The target is a helix-turn-helix transcriptional regulator from Actinotignum urinale, or possibly one domain of it.

Target sequence: MTSPLTPEQHVAWALARTVRSRREDLHMSQDDLAFSAGINRSTIQCLENAVSDLKTRVPANPRLHTLFKLADALDLTIGELLKDVEEAYGGPHASIDIEIRRNK

Starting minibinder: SSEEDEEIEKRLAKMPPEEERDVLQILGRLMLFFLAGMELTEEEEKKVEEFKNKLREGEMDAETLIEAVKFFRKVSKRNQQ

A model of the two together, with the target as the first chain:
């Protein structure tokens, strides 16, 4: 019996979908993206699985420099890369004081 | 700052001012979201509130974002122990 996704998992999956969808639109394999971005293939695989590590399966929380490299390789601005991510945690106008509930 | 932090600063510095402002809000909110998902000490919660205040007042700048990035890495390392 699976639990509902936590807020962290929702955000991680929003990023995963954006990366995968854009990569496929550009007709790039994961290897192509890794080479273009200068990022290990395993990091791309983790990102597209919404995790930071395939063994622990902690939700993805990539470093900002990784996000900039991805945006460059996917021919997106950083804002375009993160649009759905921002919506997943409450949108661009969400109150900064809104607490994000975690399933812990 | 590390080479990664310097790269972020350089990219922010190359943006047109309107784009930089929007990106700083997006990235600042994302960093706060990641921090809110961590187990924080009382001291660390106070630091997060300081970052929230800067976003709330529209005062997020590149230096503050880099501080948040460094803080996130420090907290992340502690939480992995």
């Amino acid at each position: 019996m699976t639990s509902p996704l936590t807020p962290e998992q929702h955000v991680a999956w929003a990023l995963a979908r954006t990366v995968r969808s854009r990569r496929e639109d550009l007709h790039m394999s994961q290897d192509d993206l890794a080479f273009s971005a200068g990022i290990n293939r395993s990091t791309i695989q983790c990102l597209e699985n919404a995790v930071s590590d395939l063994k622990t399966r902690v939700p993805a929380n990539p470093r900002l420099h990784t996000l900039f490299k991805l945006a460059d390789a996917l021919d997106l601005t950083i804002g375009e890369l993160l649009k759905d991510v921002e919506e997943a945690y409450g949108g661009p106008h969400a109150s900064i004081d809104i607490e994000i509930r975690r399933n812990k | 700052s590390s080479e990664e932090d310097e790269e972020i600063e350089k990219r922010l510095a190359k943006m047109p001012p309107e784009e930089e402002r929007d990106v700083l809000q997006i990235l600042g909110r994302l960093m706060l979201f990641f921090l809110a998902g961590m187990e924080l000490t009382e001291e660390e919660e106070k630091k997060v509130e300081e970052f929230k205040n800067k976003l709330r007042e529209g005062e997020m700048d590149a230096e503050t974002l880099i501080e948040a990035v460094k803080f996130f890495r420090k907290v992340s390392k502690r939480n992995q122990q």

Every structure and binding outcome here is computed, and none has been measured.

## Mutant 1: E4R/I8V/L30V

The predicted affinity of E4R/I8V/L30V is severely compromised. In the baseline, the best design so far, the binder's Glu4 pairs with target Arg63, Ile8 rests on target Leu64, His65 and Phe68, and Leu30 on target Leu82 and Tyr89. The charge reversal and shorter hydrophobic side chains could all hurt, but the mutant has no reliable pose to inspect.

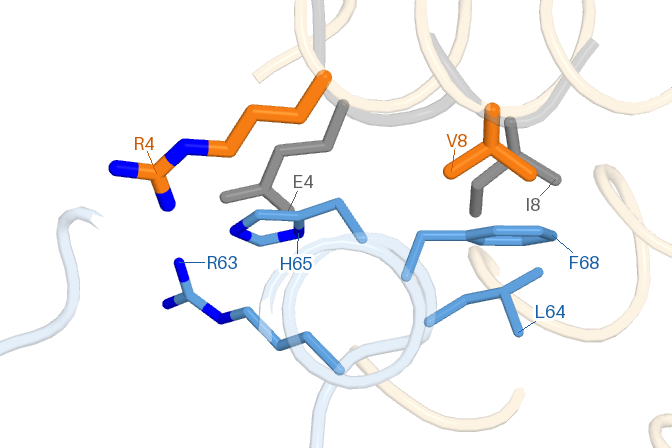
I8V and E4R near target Arg63, Leu64, His65 and Phe68, with old side chains gray, new ones orange and target residues blue. Only one of the repeated predictions is pictured each time, with dashes for its possible hydrogen bonds; the text follows the consensus of the predictions, so the two can differ.

## Mutant 2: M31F

M31F is expected to bind on par with the baseline. Both side chains lie against target Leu64 from the binder's helix 2, so the ring apparently fits without adding much. Met31 stays.

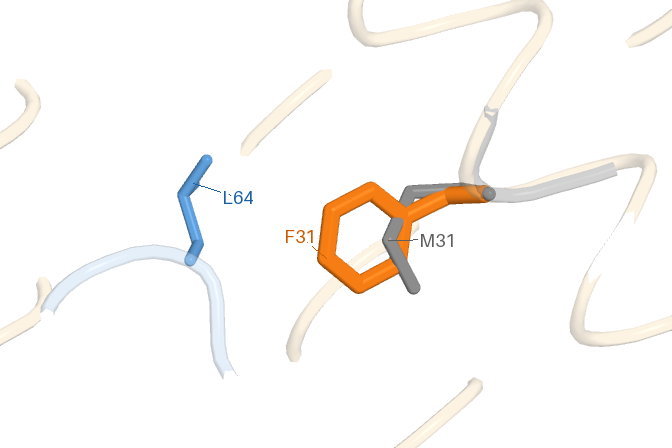
M31F beside target Leu64.

## Mutant 3: R29L/G37Q/K52A

Modelling says R29L/G37Q/K52A weakens the interface. The binder's Leu29 still touches target Tyr89 but cannot make arginine's hydrogen bonds to the backbone of target Gly91, Pro92 and Ala94. Ala52 loses target Ile96, while Gln37 reaches target Glu8. The losses plausibly outweigh the gain.

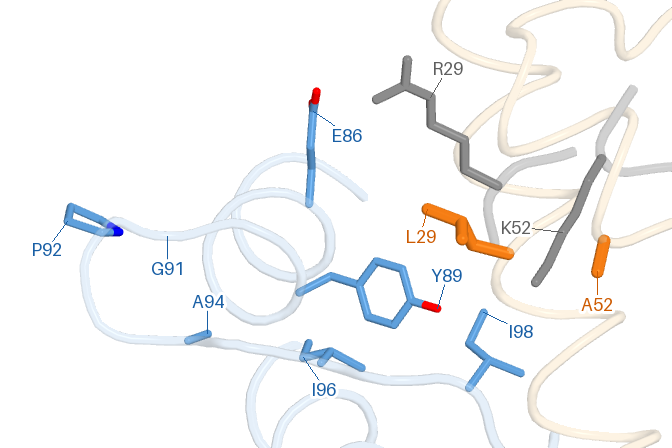
R29L and K52A with target Tyr89, Gly91, Pro92, Ala94 and Ile96.

## Mutant 4: E19G/G37L/R73K

Given E19G/G37L/R73K, the binder is expected to bind far worse. The original residues only graze target Thr77, Glu8 and Arg63, respectively, and no trustworthy pose emerges, so contacts do not explain the drop. Glycine at 19 might destabilize the binder's helix 2.

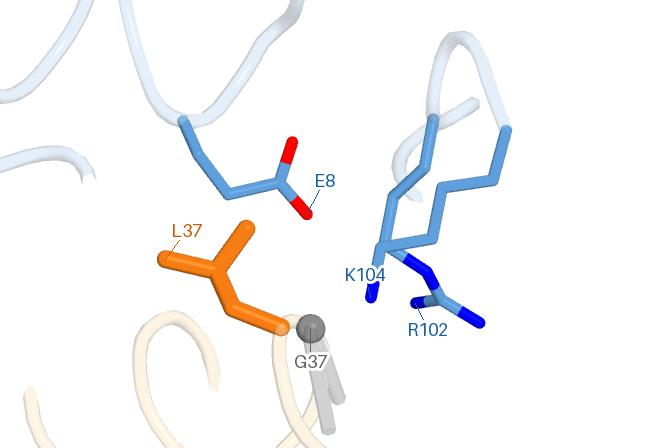
G37L, laid onto the baseline pose, near target Glu8, Arg102 and Lys104.

## Mutant 5: F34I

For F34I, predicted affinity falls sharply. The binder's Phe34, on helix 2, covers Asn61 and Pro62 in a target loop, whereas isoleucine reaches only Asn61. A broad, flat ring seems to suit this surface better than a short, branched side chain.

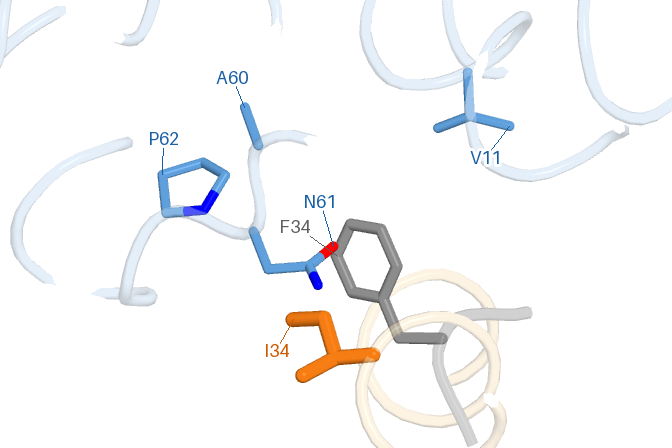
F34I beside target Asn61 and Pro62.

## Mutant 6: K52I

K52I presumably makes the binder superior to the baseline in predicted binding. Lys52, on the binder's helix 3, leans on target Ile96, while Ile52 meets target Ile98. The binder's Phe33 also gains a backbone hydrogen bond to target Arg101. An uncharged side chain may sit more comfortably beside this isoleucine-rich stretch. K52I enters the baseline.

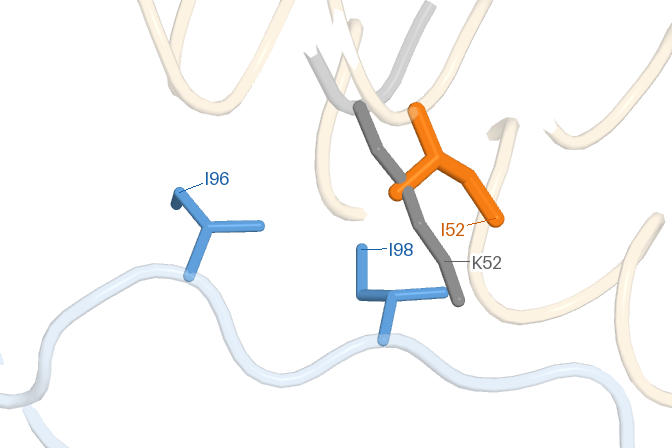
K52I with target Ile96 and Ile98.

## Mutant 7: F33L

In the model, F33L greatly weakens the interface. Leucine keeps the contacts of the binder's Phe33 with target Pro7, Glu8, Val11 and Tyr89, but loses both packing and the backbone hydrogen bond with target Arg101. The larger ring probably holds these separate parts of the target together better.

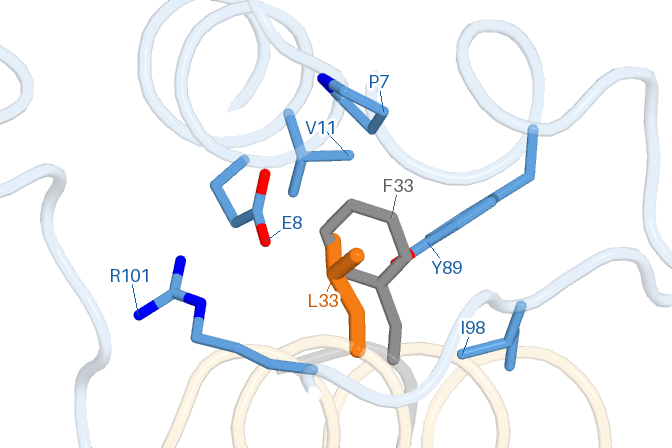
F33L among target Pro7, Glu8, Val11, Tyr89 and Arg101.

## Mutant 8: R11Y/A36R/M38L

With R11Y/A36R/M38L, much poorer binding is predicted. The binder's Tyr11 trades a salt bridge with target Asp72 for contact with target Ile78, and Leu38 contributes little. Arg36 pairs with target Glu8 but gives up alanine's packing on target Ile100 and backbone hydrogen bond with target Arg101. A new salt bridge does not guarantee a net gain.

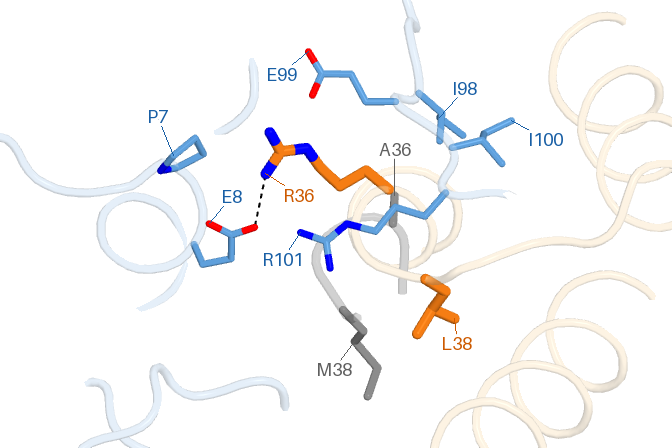
A36R and M38L near target Glu8, Ile100 and Arg101.

## Mutant 9: I26L/L40H/V69E

Predicted affinity improves with I26L/L40H/V69E. The binder's Leu26 stays on target Leu82 and Glu86 and adds a backbone hydrogen bond to target Tyr89. On helix 4, Glu69 keeps valine's contact with target Leu64, hydrogen-bonds to its backbone and lies against target Arg63, where a negative charge should be welcome. His40 lets go of target Ile100. The individual contributions cannot be separated, and all three join the baseline.

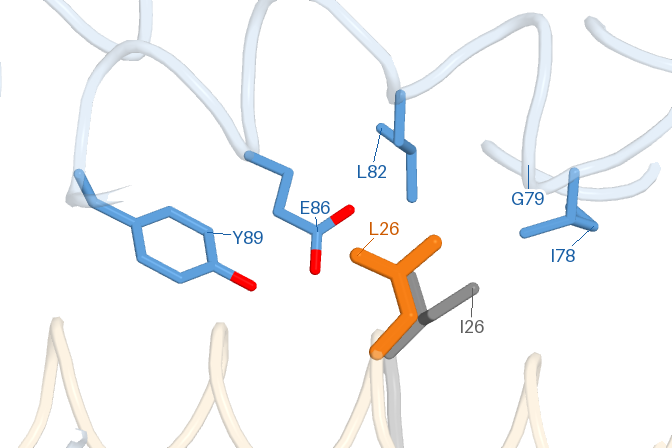
I26L with target Leu82, Glu86 and Tyr89.

## Mutant 10: R29I

As a binder, R29I is predicted to be inferior to the baseline. The binder's Arg29 now forms a salt bridge with target Glu86 while resting on target Tyr89 and Ile96. Isoleucine preserves only the packing, which suggests that the charged tip matters.

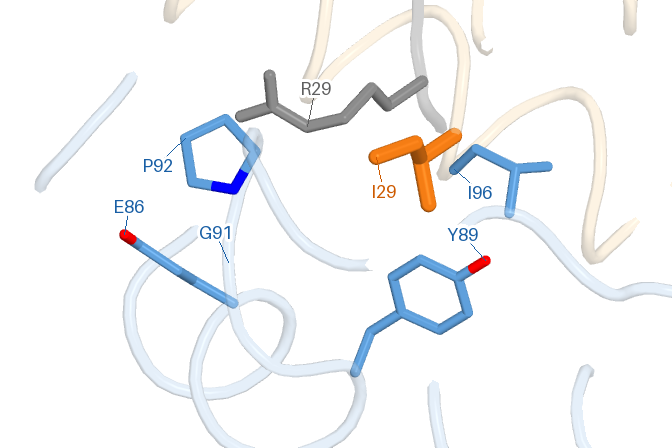
R29I with target Glu86, Tyr89 and Ile96.

## Mutant 11: R11Y

The model indicates that R11Y leaves the interface about as strong. On the binder's helix 1, tyrosine lies against target Phe68 and Asp72, perhaps making up for the lost salt bridge to Asp72. This points toward the other mutations, or the combination, as the problem in mutant 8. Arg11 stays.

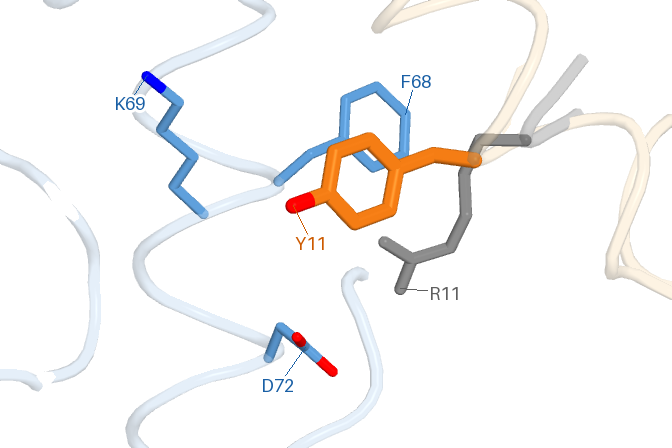
R11Y beside target Phe68 and Asp72.

## Mutant 12: R29I/A36R/G37Q

A binder carrying R29I/A36R/G37Q is predicted to bind less well. Its Arg36 leaves target Arg102 for Glu8 and Glu99, and its Gln37 touches target Glu8 and Pro59. These additions evidently fail to offset Ile29, which again lacks the salt bridge to target Glu86.

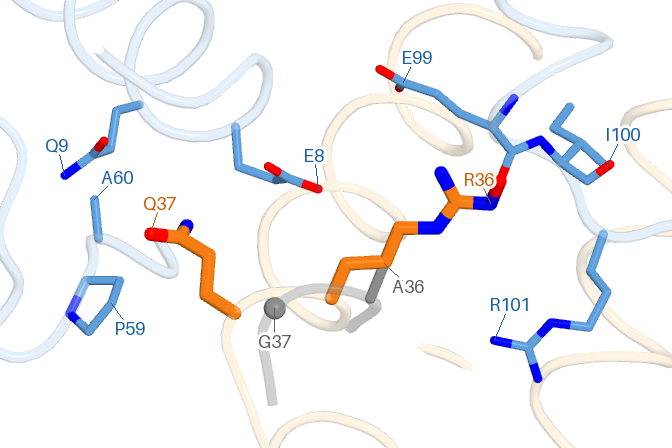
A36R and G37Q near target Glu8, Pro59 and Glu99, with the old binder laid onto the new pose.

## Mutant 13: F33L/M60P/L65V

The computed affinity of F33L/M60P/L65V is compromised. The binder's Leu33 again loses the hydrogen bond to target Arg101, and the shorter Val65 hardly reaches target Leu64. Binder position 60 makes no lasting contact either way. The result agrees with mutant 7, although the drop is smaller.

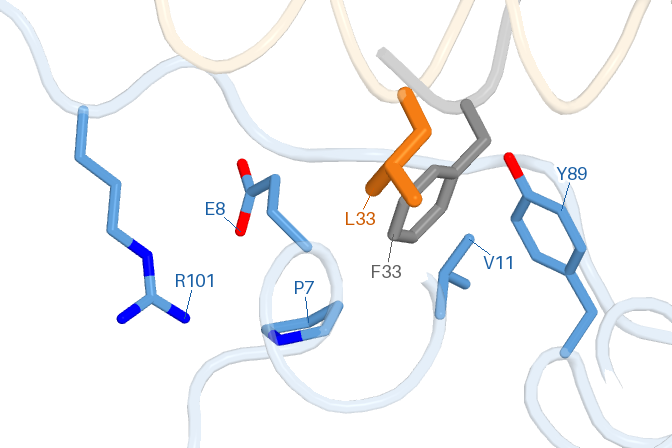
F33L with target Pro7, Glu8, Val11, Tyr89 and Arg101.

## Mutant 14: L32V/G37W/I52F

L32V/G37W/I52F is expected to bind far below the baseline's level. The binder's Val32 loses a faint contact with target Ile98, and position 52, no longer steadily engaged in the baseline, gains nothing from phenylalanine. Trp37 meets target Pro7 while the binder's Phe34 loses target Asn61, so the added bulk may displace a useful neighbor.

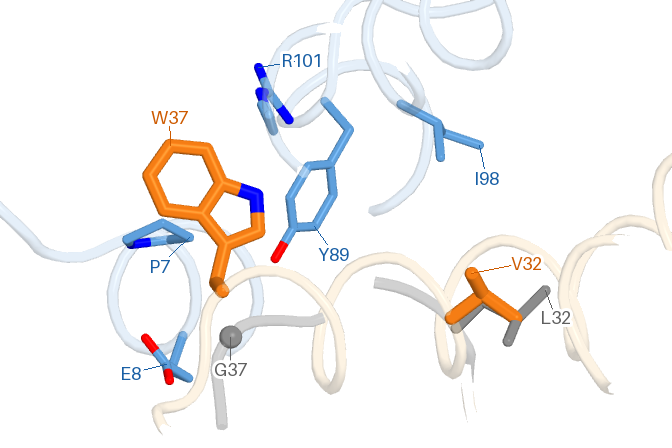
G37W and L32V near target Pro7, Glu8 and Ile98.

## Mutant 15: F33A/F34L/I52V

According to the model, F33A/F34L/I52V loosens the interface. The binder's Ala33 retains only target Tyr89, and Leu34 keeps target Glu8 but loses Val11 and Asn61. Val52 remains unengaged. The pose shifts, as might be expected when both rings are removed.

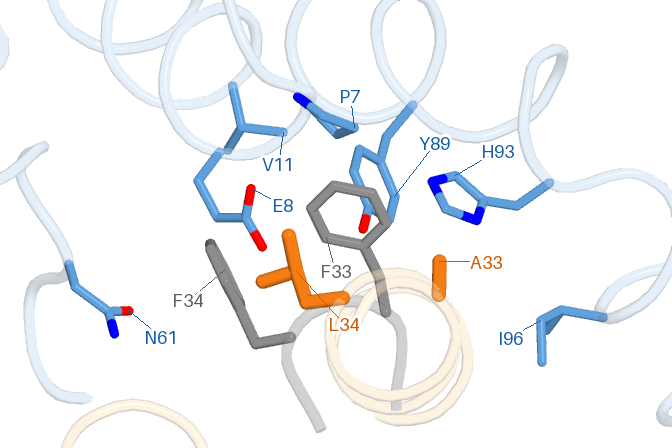
F33A and F34L among target Pro7, Glu8, Val11, Asn61 and Tyr89.

## Mutant 16: R29M

Give the binder R29M and it is expected to bind worse. Methionine covers target Tyr89 and Ile96 but cannot pair with Glu86, and the binder's Leu30 slips off target Val85 and Tyr89. Length and flexibility apparently do not replace arginine's polar end.

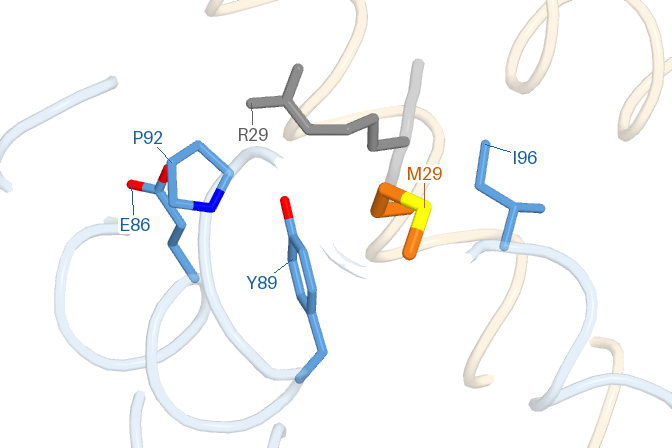
R29M with target Glu86, Tyr89 and Ile96.

## Mutant 17: E4R/R11H/E69A

For E4R/R11H/E69A, predicted affinity declines. The binder's Arg4 brings a positive charge close to target Arg63, and His11 reduces the salt bridge with target Asp72 to a hydrogen bond. Ala69 loses target Arg63 and the hydrogen bond to target Leu64. Removing both glutamates near Arg63 is a plausible cause, though not an isolated one.

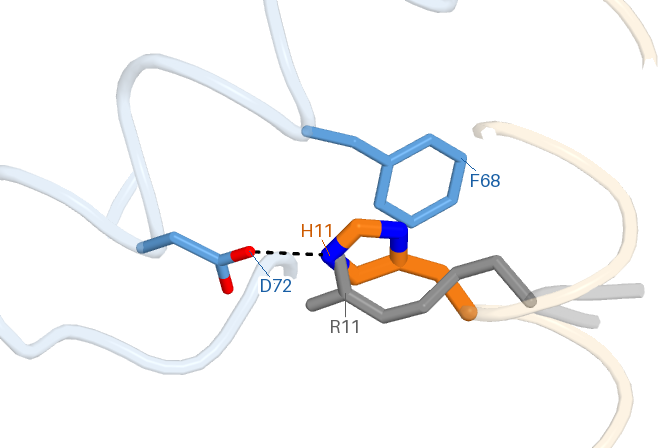
R11H beside target Phe68 and Asp72.

## Mutant 18: R11V/R29L/E69V

In predicted binding, R11V/R29L/E69V is far inferior to the baseline. No dependable pose is found. The replaced side chains make salt bridges to target Asp72 and Glu86 and a hydrogen bond to target Leu64, none of which a hydrocarbon side chain can supply.

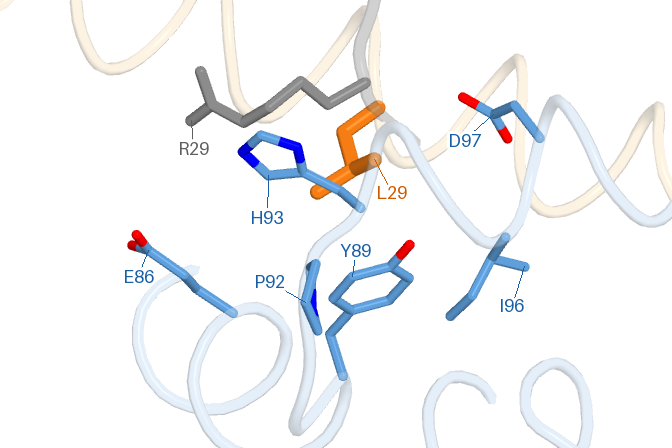
R29L near target Glu86, Tyr89 and Ile96.

## Mutant 19: R29L/G37K/L65N

Modelling suggests R29L/G37K/L65N weakens the interface severely. The binder's Lys37 gains a salt bridge with target Glu8, but Leu29 forfeits the one with target Glu86, and polar Asn65 only brushes target Leu64. The pose moves, and the binder's Leu27 and Leu30 lose hydrophobic contacts, probably adding to the cost.

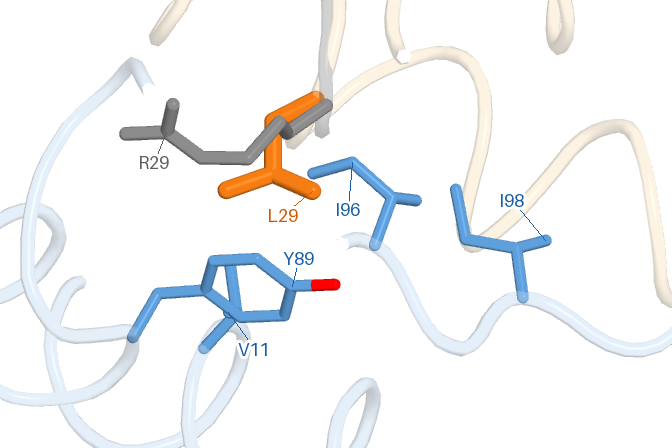
R29L near target Tyr89 and Ile96, with the old binder laid onto the new pose.

## The final design

The best design is mutant 9, which carries I26L/L40H/K52I/V69E. It has a confidently modelled interface and is predicted to bind far better than the start.

Final sequence: SSEEDEEIEKRLAKMPPEEERDVLQLLGRLMLFFLAGMEHTEEEEKKVEEFINKLREGEMDAETLIEAEKFFRKVSKRNQQ

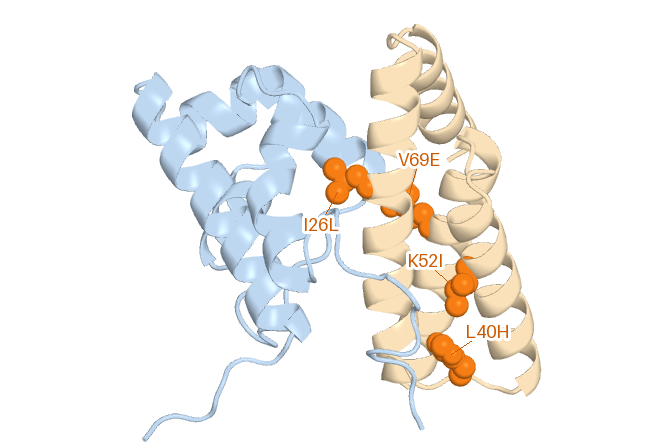
The whole final complex, with the target pale blue, the binder pale orange and side chains that differ from the start as orange spheres.

## What the target wants

The predictions favor a hydrophobic face centered on the binder's helix 2. Phe33 and Phe34 cover target Pro7, Glu8, Val11, Asn61 and Tyr89, and smaller aliphatic residues are disfavored at both positions. Binder Val23, Leu26, Leu27 and Leu30 line target Phe68, Ile78, Leu82 and Val85, while Ile8, Met31 and Leu65 surround target Leu64. Position 31 also accepts phenylalanine.

Around that face, the predictions favor arginine at binder position 29, opposite target Glu86, and either arginine or tyrosine at 11, opposite target Phe68 and Asp72. Isoleucine is preferred to lysine at 52, although its direct contact does not persist. Glutamates at 4 and 69 appear to suit the region of target Arg63, but that evidence comes only from combined mutations.

The models argue against hydrophobic replacements for binder Arg29 and against shrinking Phe33 or Phe34. More tentatively, since these changes never appear alone, they disfavor arginine at 4 or 36, smaller residues at 65, and any enlargement of Gly37.